# Side-chain edits at the interface of a minibinder with OmpA/MotB

Target, OmpA/MotB from Pseudomonadota (possibly a single domain): MLKPEGRAKLDDLAGKVQGINLEVVIAVGHTDSTGAAAYNQALSVRRAEAVKAYLVSKGIESNRIYTEGKGLTQPVADNATREGRSKNRRVEVEVVGTRKN

Starting binder, 90 residues: SELEDLLEFAAPFLRYAEGGLSPEARARQQERLRRRYERARRRVPGYLFPKVTISEDELREILRALIRGEIPFIDRHFPEEAAFYRRLAQ

The site spanned two target helices, one bearing Lys9 and Leu10 and the other Arg46, Arg47 and Ala50, and an adjoining sheet. The binder laid one strand along target Val91 and Val93, set its first and third helices against the helical face, and rested its second on the sheet.

All structures and binding outcomes here were computed, not measured. Each variant was made from the running best, initially the starting binder. Residues belong to the binder unless assigned to the target.

## 1. Loop, strand and third helix

The first variant combined Val44 to Gly, Pro50 to Ile, Glu58 to Gln and His77 to Ala. Val44 had touched target Val96, and Glu58 had formed a salt bridge with target Lys9; the others had no stable contacts.

With these edits, predicted binding held steady, and the starting binder was retained. Ile50 met target Leu13 and Lys16 and made a backbone hydrogen bond to target Val95, while the loop contact and salt bridge disappeared. Gains and losses may have cancelled.

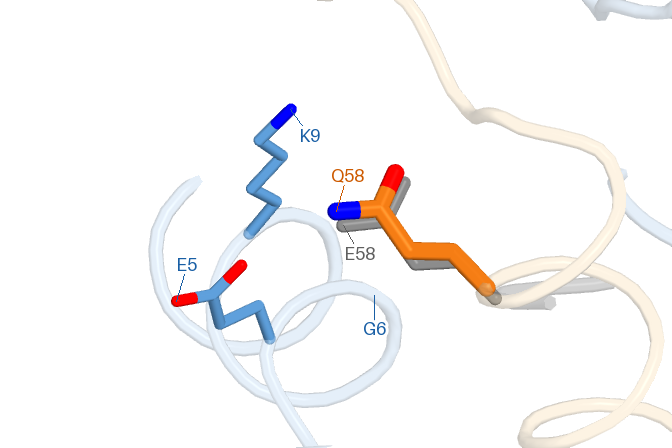
Glu58 to Gln near target Glu5, Gly6 and Lys9, with the old side chain gray, the new one orange and target residues blue. Each close-up shows one of several predicted models, with close polar atoms joined by dashes; only those that persist from model to model count as bonds in the text.

## 2. Position 37

Tyr37, in the second helix, was changed to Trp. It had rested on target Ile26 and hydrogen-bonded to target Glu94.

The variant showed unchanged predicted binding and was set aside. Trp37 covered target Val24, Ile26 and Tyr66 but lacked the hydrogen bond, apparently an even trade.

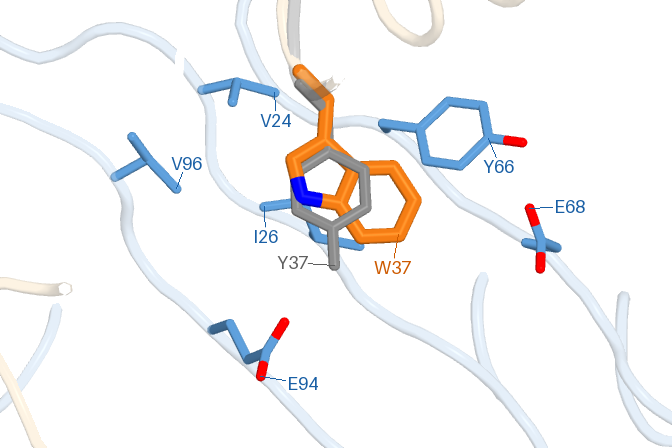
Tyr37 to Trp among target Val24, Ile26, Tyr66 and Glu94.

## 3. Across the three helices

The edits were Leu3 to Ile, Arg34 to Gln, Ala40 to Gly and Ala65 to Leu. The original residues had touched target Arg47, Tyr66, Val96 and Arg7, respectively.

This form was predicted to perform worse than the running best and was dropped. Gln34 and Leu65 kept their partners, but Ile3 and Gly40 only grazed theirs. Looser packing, or glycine destabilizing the second helix, may have contributed.

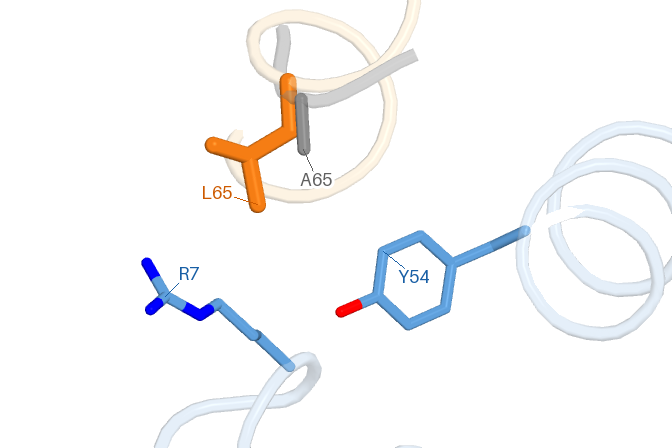
Ala65 to Leu beside target Arg7 and Tyr54.

## 4. First helix, loop and strand

Leu7 to Glu and Glu8 to Arg were combined with Val44 to Gly and Pro50 to Ile. Leu7 had lain against target Arg46 and Val44 against target Val96; Glu8 and Pro50 had no lasting contacts.

This binder was expected to bind more avidly and became the running best, carrying all four edits forward. Glu7 formed salt bridges with target Arg46 and Arg47, while Arg8 and Gly44 made no stable contact. Ile50 again met target Leu13 and Lys16 and bonded to the backbone of target Val95, supplying an amide hydrogen that proline lacks.

Because the edits at 44 and 50 had appeared in variant 1 without net gain, charge pairing by Glu7 was a plausible contributor, though it was never isolated.

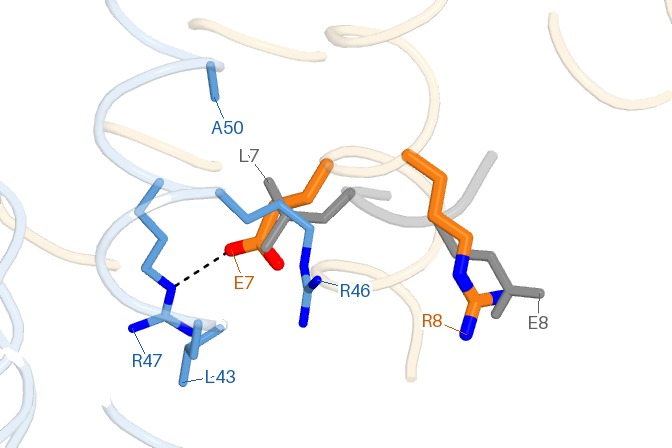
Leu7 to Glu and Glu8 to Arg near target Leu43, Arg46, Arg47 and Ala50.

## 5. Position 77

His77, a third-helix residue without stable target contacts, was changed to Val.

Predicted affinity turned out unchanged, and His77 stayed. Valine also made no contact, consistent with a position outside the interface.

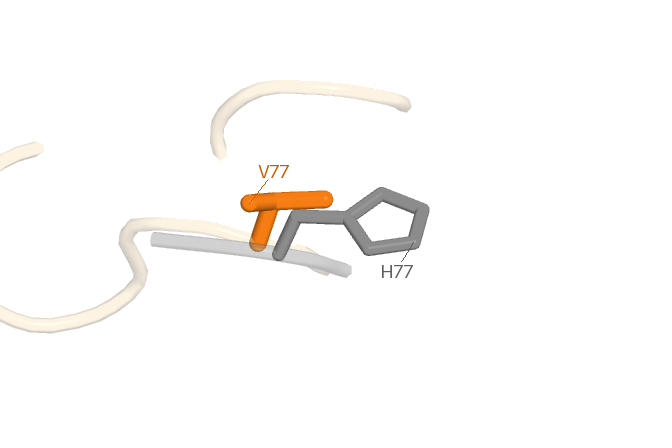
His77 to Val, with no target residue near enough to be drawn.

## 6. Position 58

Glu58 to Gln was tested alone. The glutamate had lain against target Gly6 and paired with target Lys9.

When the edit was introduced, modelled binding held steady, so it was not kept. Gln58 still touched both residues without the salt bridge, suggesting that this charge pair contributed little.

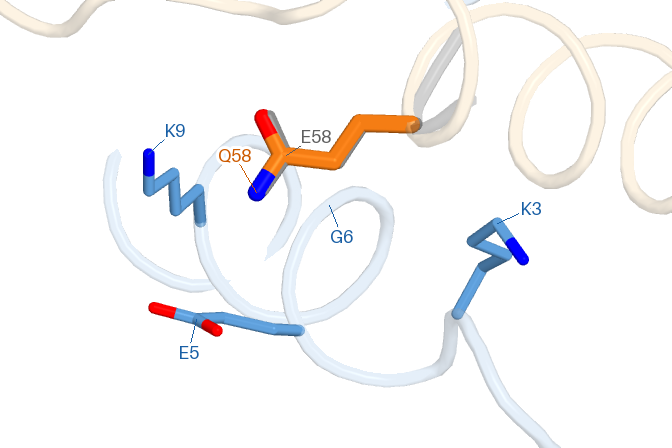
Glu58 to Gln beside target Glu5, Gly6 and Lys9.

## 7. First and third helices

The edits were Phe13 to Ile, Glu61 to Ile, Ile62 to Met and Ala65 to Met. Phe13 had covered target Ala53, Val56 and Ser57. Ile62 had touched target Arg7, Leu10 and Tyr54, Ala65 had touched target Arg7, and Glu61 had no steady partner.

The variant showed reduced predicted binding and was discarded. Ile61 and Met62 touched target Leu10 and both methionines met target Tyr54, but Ile13 lost contact. The missing aromatic ring may have outweighed the new packing, although the edits were not separated.

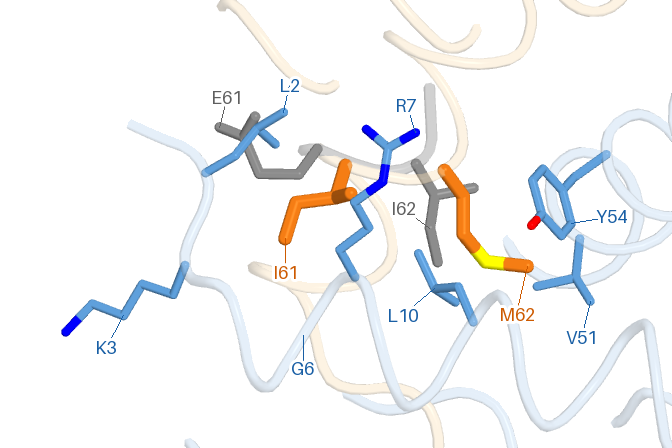
Ile62 to Met and Glu61 to Ile near target Gly6, Arg7, Leu10, Val51 and Tyr54.

## 8. Position 12

Pro12, in the first helix and without stable target contacts, was changed to Ile.

The Ile12 form was predicted to outperform the running best and replaced it. Ile12 made no contact either, and scattered gains and losses elsewhere did not explain the result. Since proline interrupts helical hydrogen bonding, its removal may have steadied the helix.

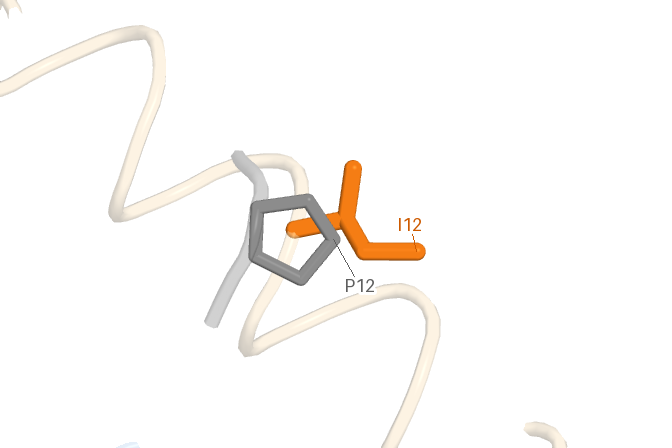
Pro12 to Ile, with no target residue within drawing range.

## 9. Positions 13, 47, 54 and 77

This variant carried Phe13 to Leu, Tyr47 to Phe, Ile54 to Phe and His77 to Ala. Phe13 had touched target Ala53 and Ser57, Tyr47 target Glu23 and Thr98, and Ile54 target Gly6, Lys9 and Leu10. His77 had no partner.

The binder was expected to bind less avidly and was not retained. Phe47 kept its contacts and Phe54 reached target Val93, but Leu13 lost the target and Glu56 lost its backbone bond to target Arg89. Shortened reach at 13, as in variant 7, or crowding at 54 could have been responsible.

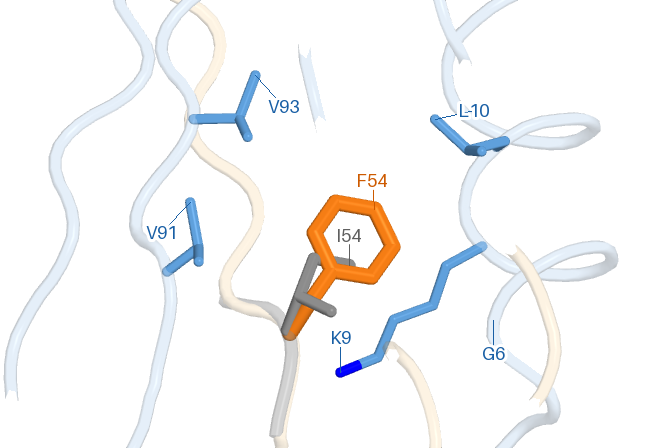
Ile54 to Phe among target Gly6, Lys9, Leu10, Val91 and Val93.

## 10. Position 58

Glu58 was shortened to Asp. It had paired with target Lys9, hydrogen-bonded to the backbone of target Gly6 and sat near the like-charged target Glu5.

Computed affinity turned out unchanged, and Glu58 remained. Asp58 kept both bonds and cleared target Glu5, suggesting that the repulsion had cost little.

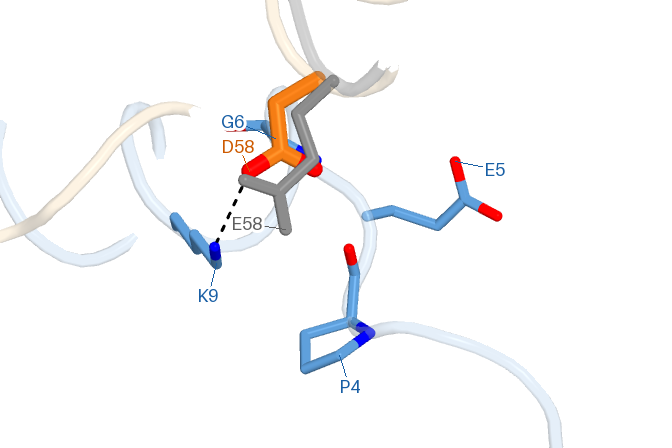
Glu58 to Asp near target Glu5, Gly6 and Lys9.

## 11. Position 48

Leu48, in the strand, was changed to Glu. It had touched target Arg99 and made a backbone hydrogen bond to target Gly97.

With this edit, predicted binding held steady, and Leu48 stayed. Glu48 preserved both contacts without forming a salt bridge, so the backbone probably mattered more than the side chain.

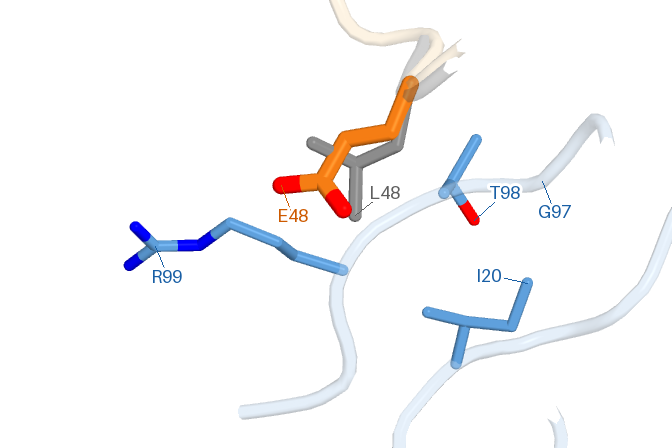
Leu48 to Glu beside target Gly97, Thr98 and Arg99.

## 12. Two helices and the strand

The edits were Leu14 to Arg, Ala17 to Leu, Tyr37 to His and Thr53 to Tyr. Leu14 had touched target Lys52 and Ala53, Ala17 had brushed target Val56, and Thr53 had met target Lys9 and Arg90. Tyr37 had covered target Val24, Ile26, Glu94 and Val96.

The variant showed reduced predicted binding and was dropped. Arg14 paired with target Glu49, Leu17 settled on target Val56 and Tyr53 met target Glu92. However, Phe13 lost its contacts, Arg14 left leucine's partners, and His37 covered less sheet. Lost nonpolar packing was a possible cause.

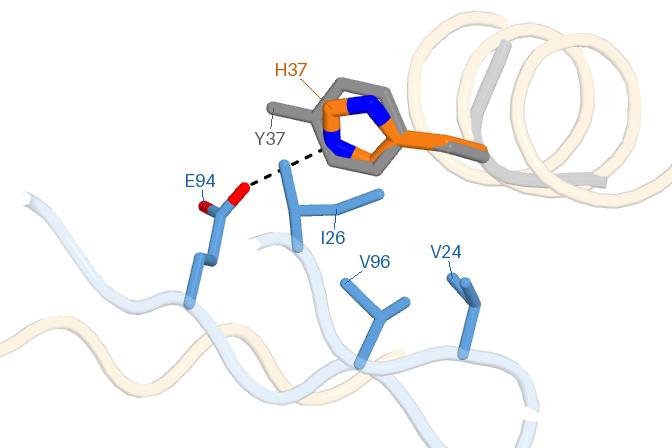
Tyr37 to His against target Val24, Ile26, Glu94 and Val96.

## 13. Position 10

Ala10, which faced target Ala50 from the first helix, was changed to Val.

The Val10 form was predicted to perform worse than the running best, so Ala10 stayed. Valine additionally touched target Glu49 and Ala53, but Glu7 lost its salt bridge to target Arg47. The larger side chain probably disturbed a close fit between the helices.

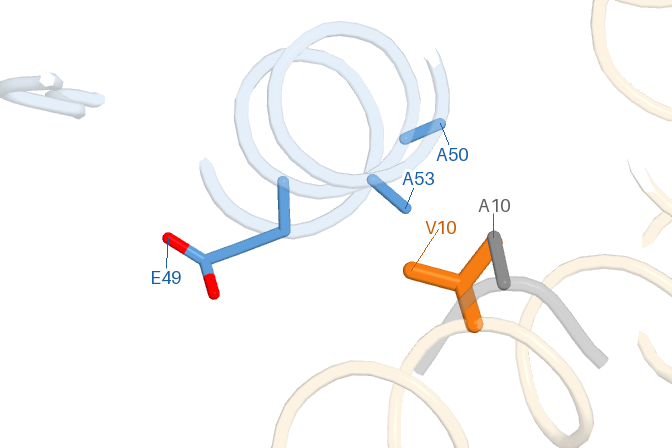
Ala10 to Val facing target Glu49, Ala50 and Ala53.

## 14. Positions 10, 29, 56 and 59

Ala10 to Ile was combined with Gln29 to Ile, Glu56 to Arg and Leu59 to Phe. Ala10, Gln29 and Leu59 had touched target Ala50, Asn63 and Arg47, respectively. Glu56 had formed salt bridges with target Arg47 and Arg89.

This binder was expected to bind far less avidly and was discarded. Ile29 kept its partner, Arg56 placed positive charge beside both arginines, and Ile10 and Phe59 both pressed on target Ala50. Repulsion and crowding were likely, though their shares could not be separated.

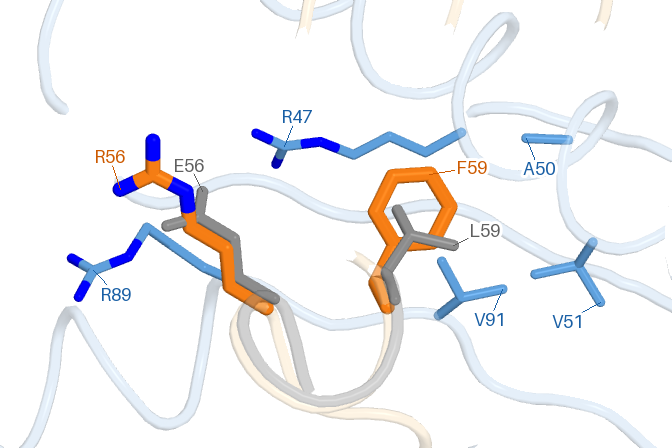
Glu56 to Arg and Leu59 to Phe near target Arg47, Ala50, Val51 and Arg89.

## 15. First helix and strand

The edits were Ala10 to Tyr, Ile50 to Trp, Val52 to Ile and Ile54 to Asp. Ala10 had touched target Ala50, Ile50 target Leu13 and Lys16, Val52 target Val93, and Ile54 target Gly6, Lys9 and Leu10.

Predicted affinity turned out far lower, and no edit was kept. The three strand positions retained their backbone bonds and Ile52 gained contacts, but Trp50 left target Leu13. Asp54 put a charge against nonpolar target Leu10, while Tyr10 spread along the target helix and Glu7 again lost its bridge to target Arg47. Burying charge and enlarging position 10 may both have been costly.

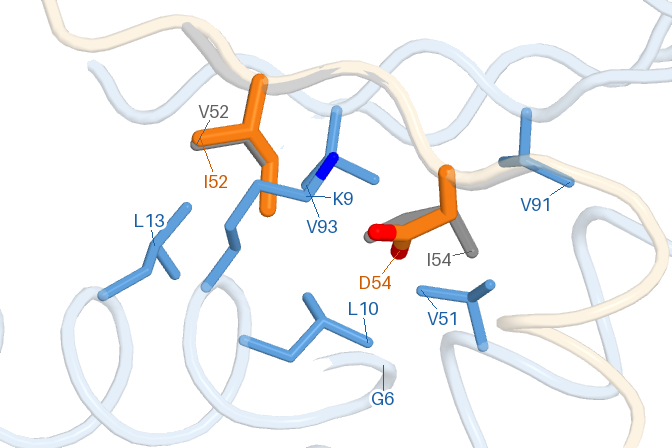
Ile54 to Asp and Val52 to Ile near target Lys9, Leu10, Leu13, Val91 and Val93.

## 16. Position 58

Glu58 to Gln was tested in the Ile12 background, where the glutamate lay near target Glu5 and bonded to target Gly6 and Lys9.

With this edit, predicted binding held steady, and Glu58 remained. A hydrogen bond to target Lys9 replaced the salt bridge, again suggesting that a neutral polar residue sufficed.

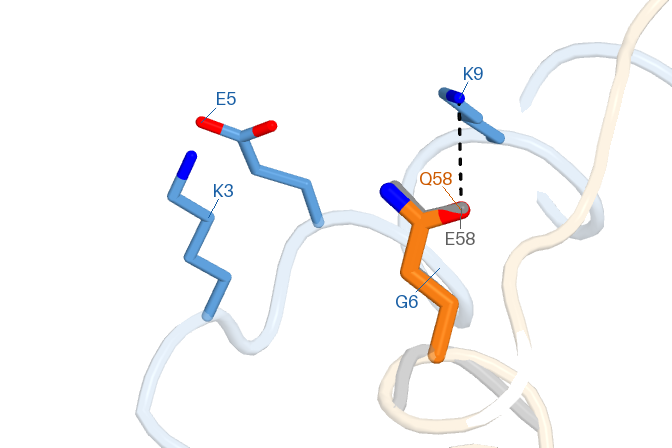
Glu58 to Gln alongside target Glu5, Gly6 and Lys9.

## 17. Positions 5, 47, 51 and 71

The edits were Asp5 to Glu, Tyr47 to Arg, Lys51 to Pro and Ile71 to Gln. Tyr47 had touched target Glu23 and Thr98, and Lys51 had paired with target Glu92; the others had no stable contacts.

The variant showed unchanged predicted binding and was set aside. Arg47 took over the salt bridge to target Glu23 from Arg36, and Pro51 only skimmed the target strand. These charge pairs seemed replaceable or dispensable.

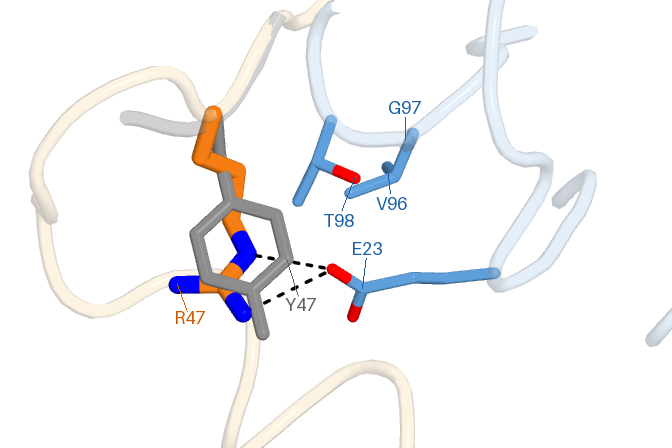
Tyr47 to Arg near target Glu23, Val96, Gly97 and Thr98.

## The best design and what the target favors

Variant 8 was the best overall, carrying Leu7 to Glu, Glu8 to Arg, Pro12 to Ile, Val44 to Gly and Pro50 to Ile. It was predicted to bind far better than the starting binder, with a confidently modelled interface.

Its sequence: SELEDLERFAAIFLRYAEGGLSPEARARQQERLRRRYERARRRGPGYLFIKVTISEDELREILRALIRGEIPFIDRHFPEEAAFYRRLAQ

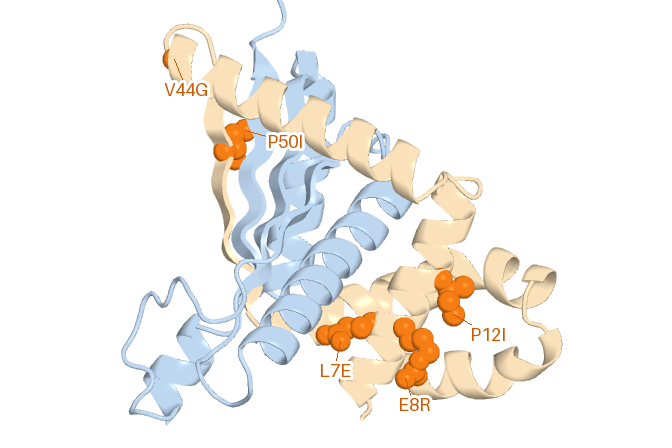
The final complex, with the target pale blue, the binder pale orange and side chains that differ from the start as orange spheres.

The predictions favored a strand paired by its backbone with target Val91, Val93, Val95 and Gly97, with aliphatic residues at binder positions 50, 52 and 54. They favored acidic residues at 7 and 56, facing the target's arginines, alanine at 10 opposite target Ala50, and a proline-free position 12. Phe13 and Leu14 covered target Ala53, Ile62 and Leu66 met target Tyr54, and a large aromatic at 37 suited the sheet. Positions 48, 58 and 77 tolerated the replacements tried.

The predictions argued most directly against enlarging position 10. Less certainly, because the edits came in groups, they disfavored positive charge at 56, an acid at 54 and loss of the ring at 13.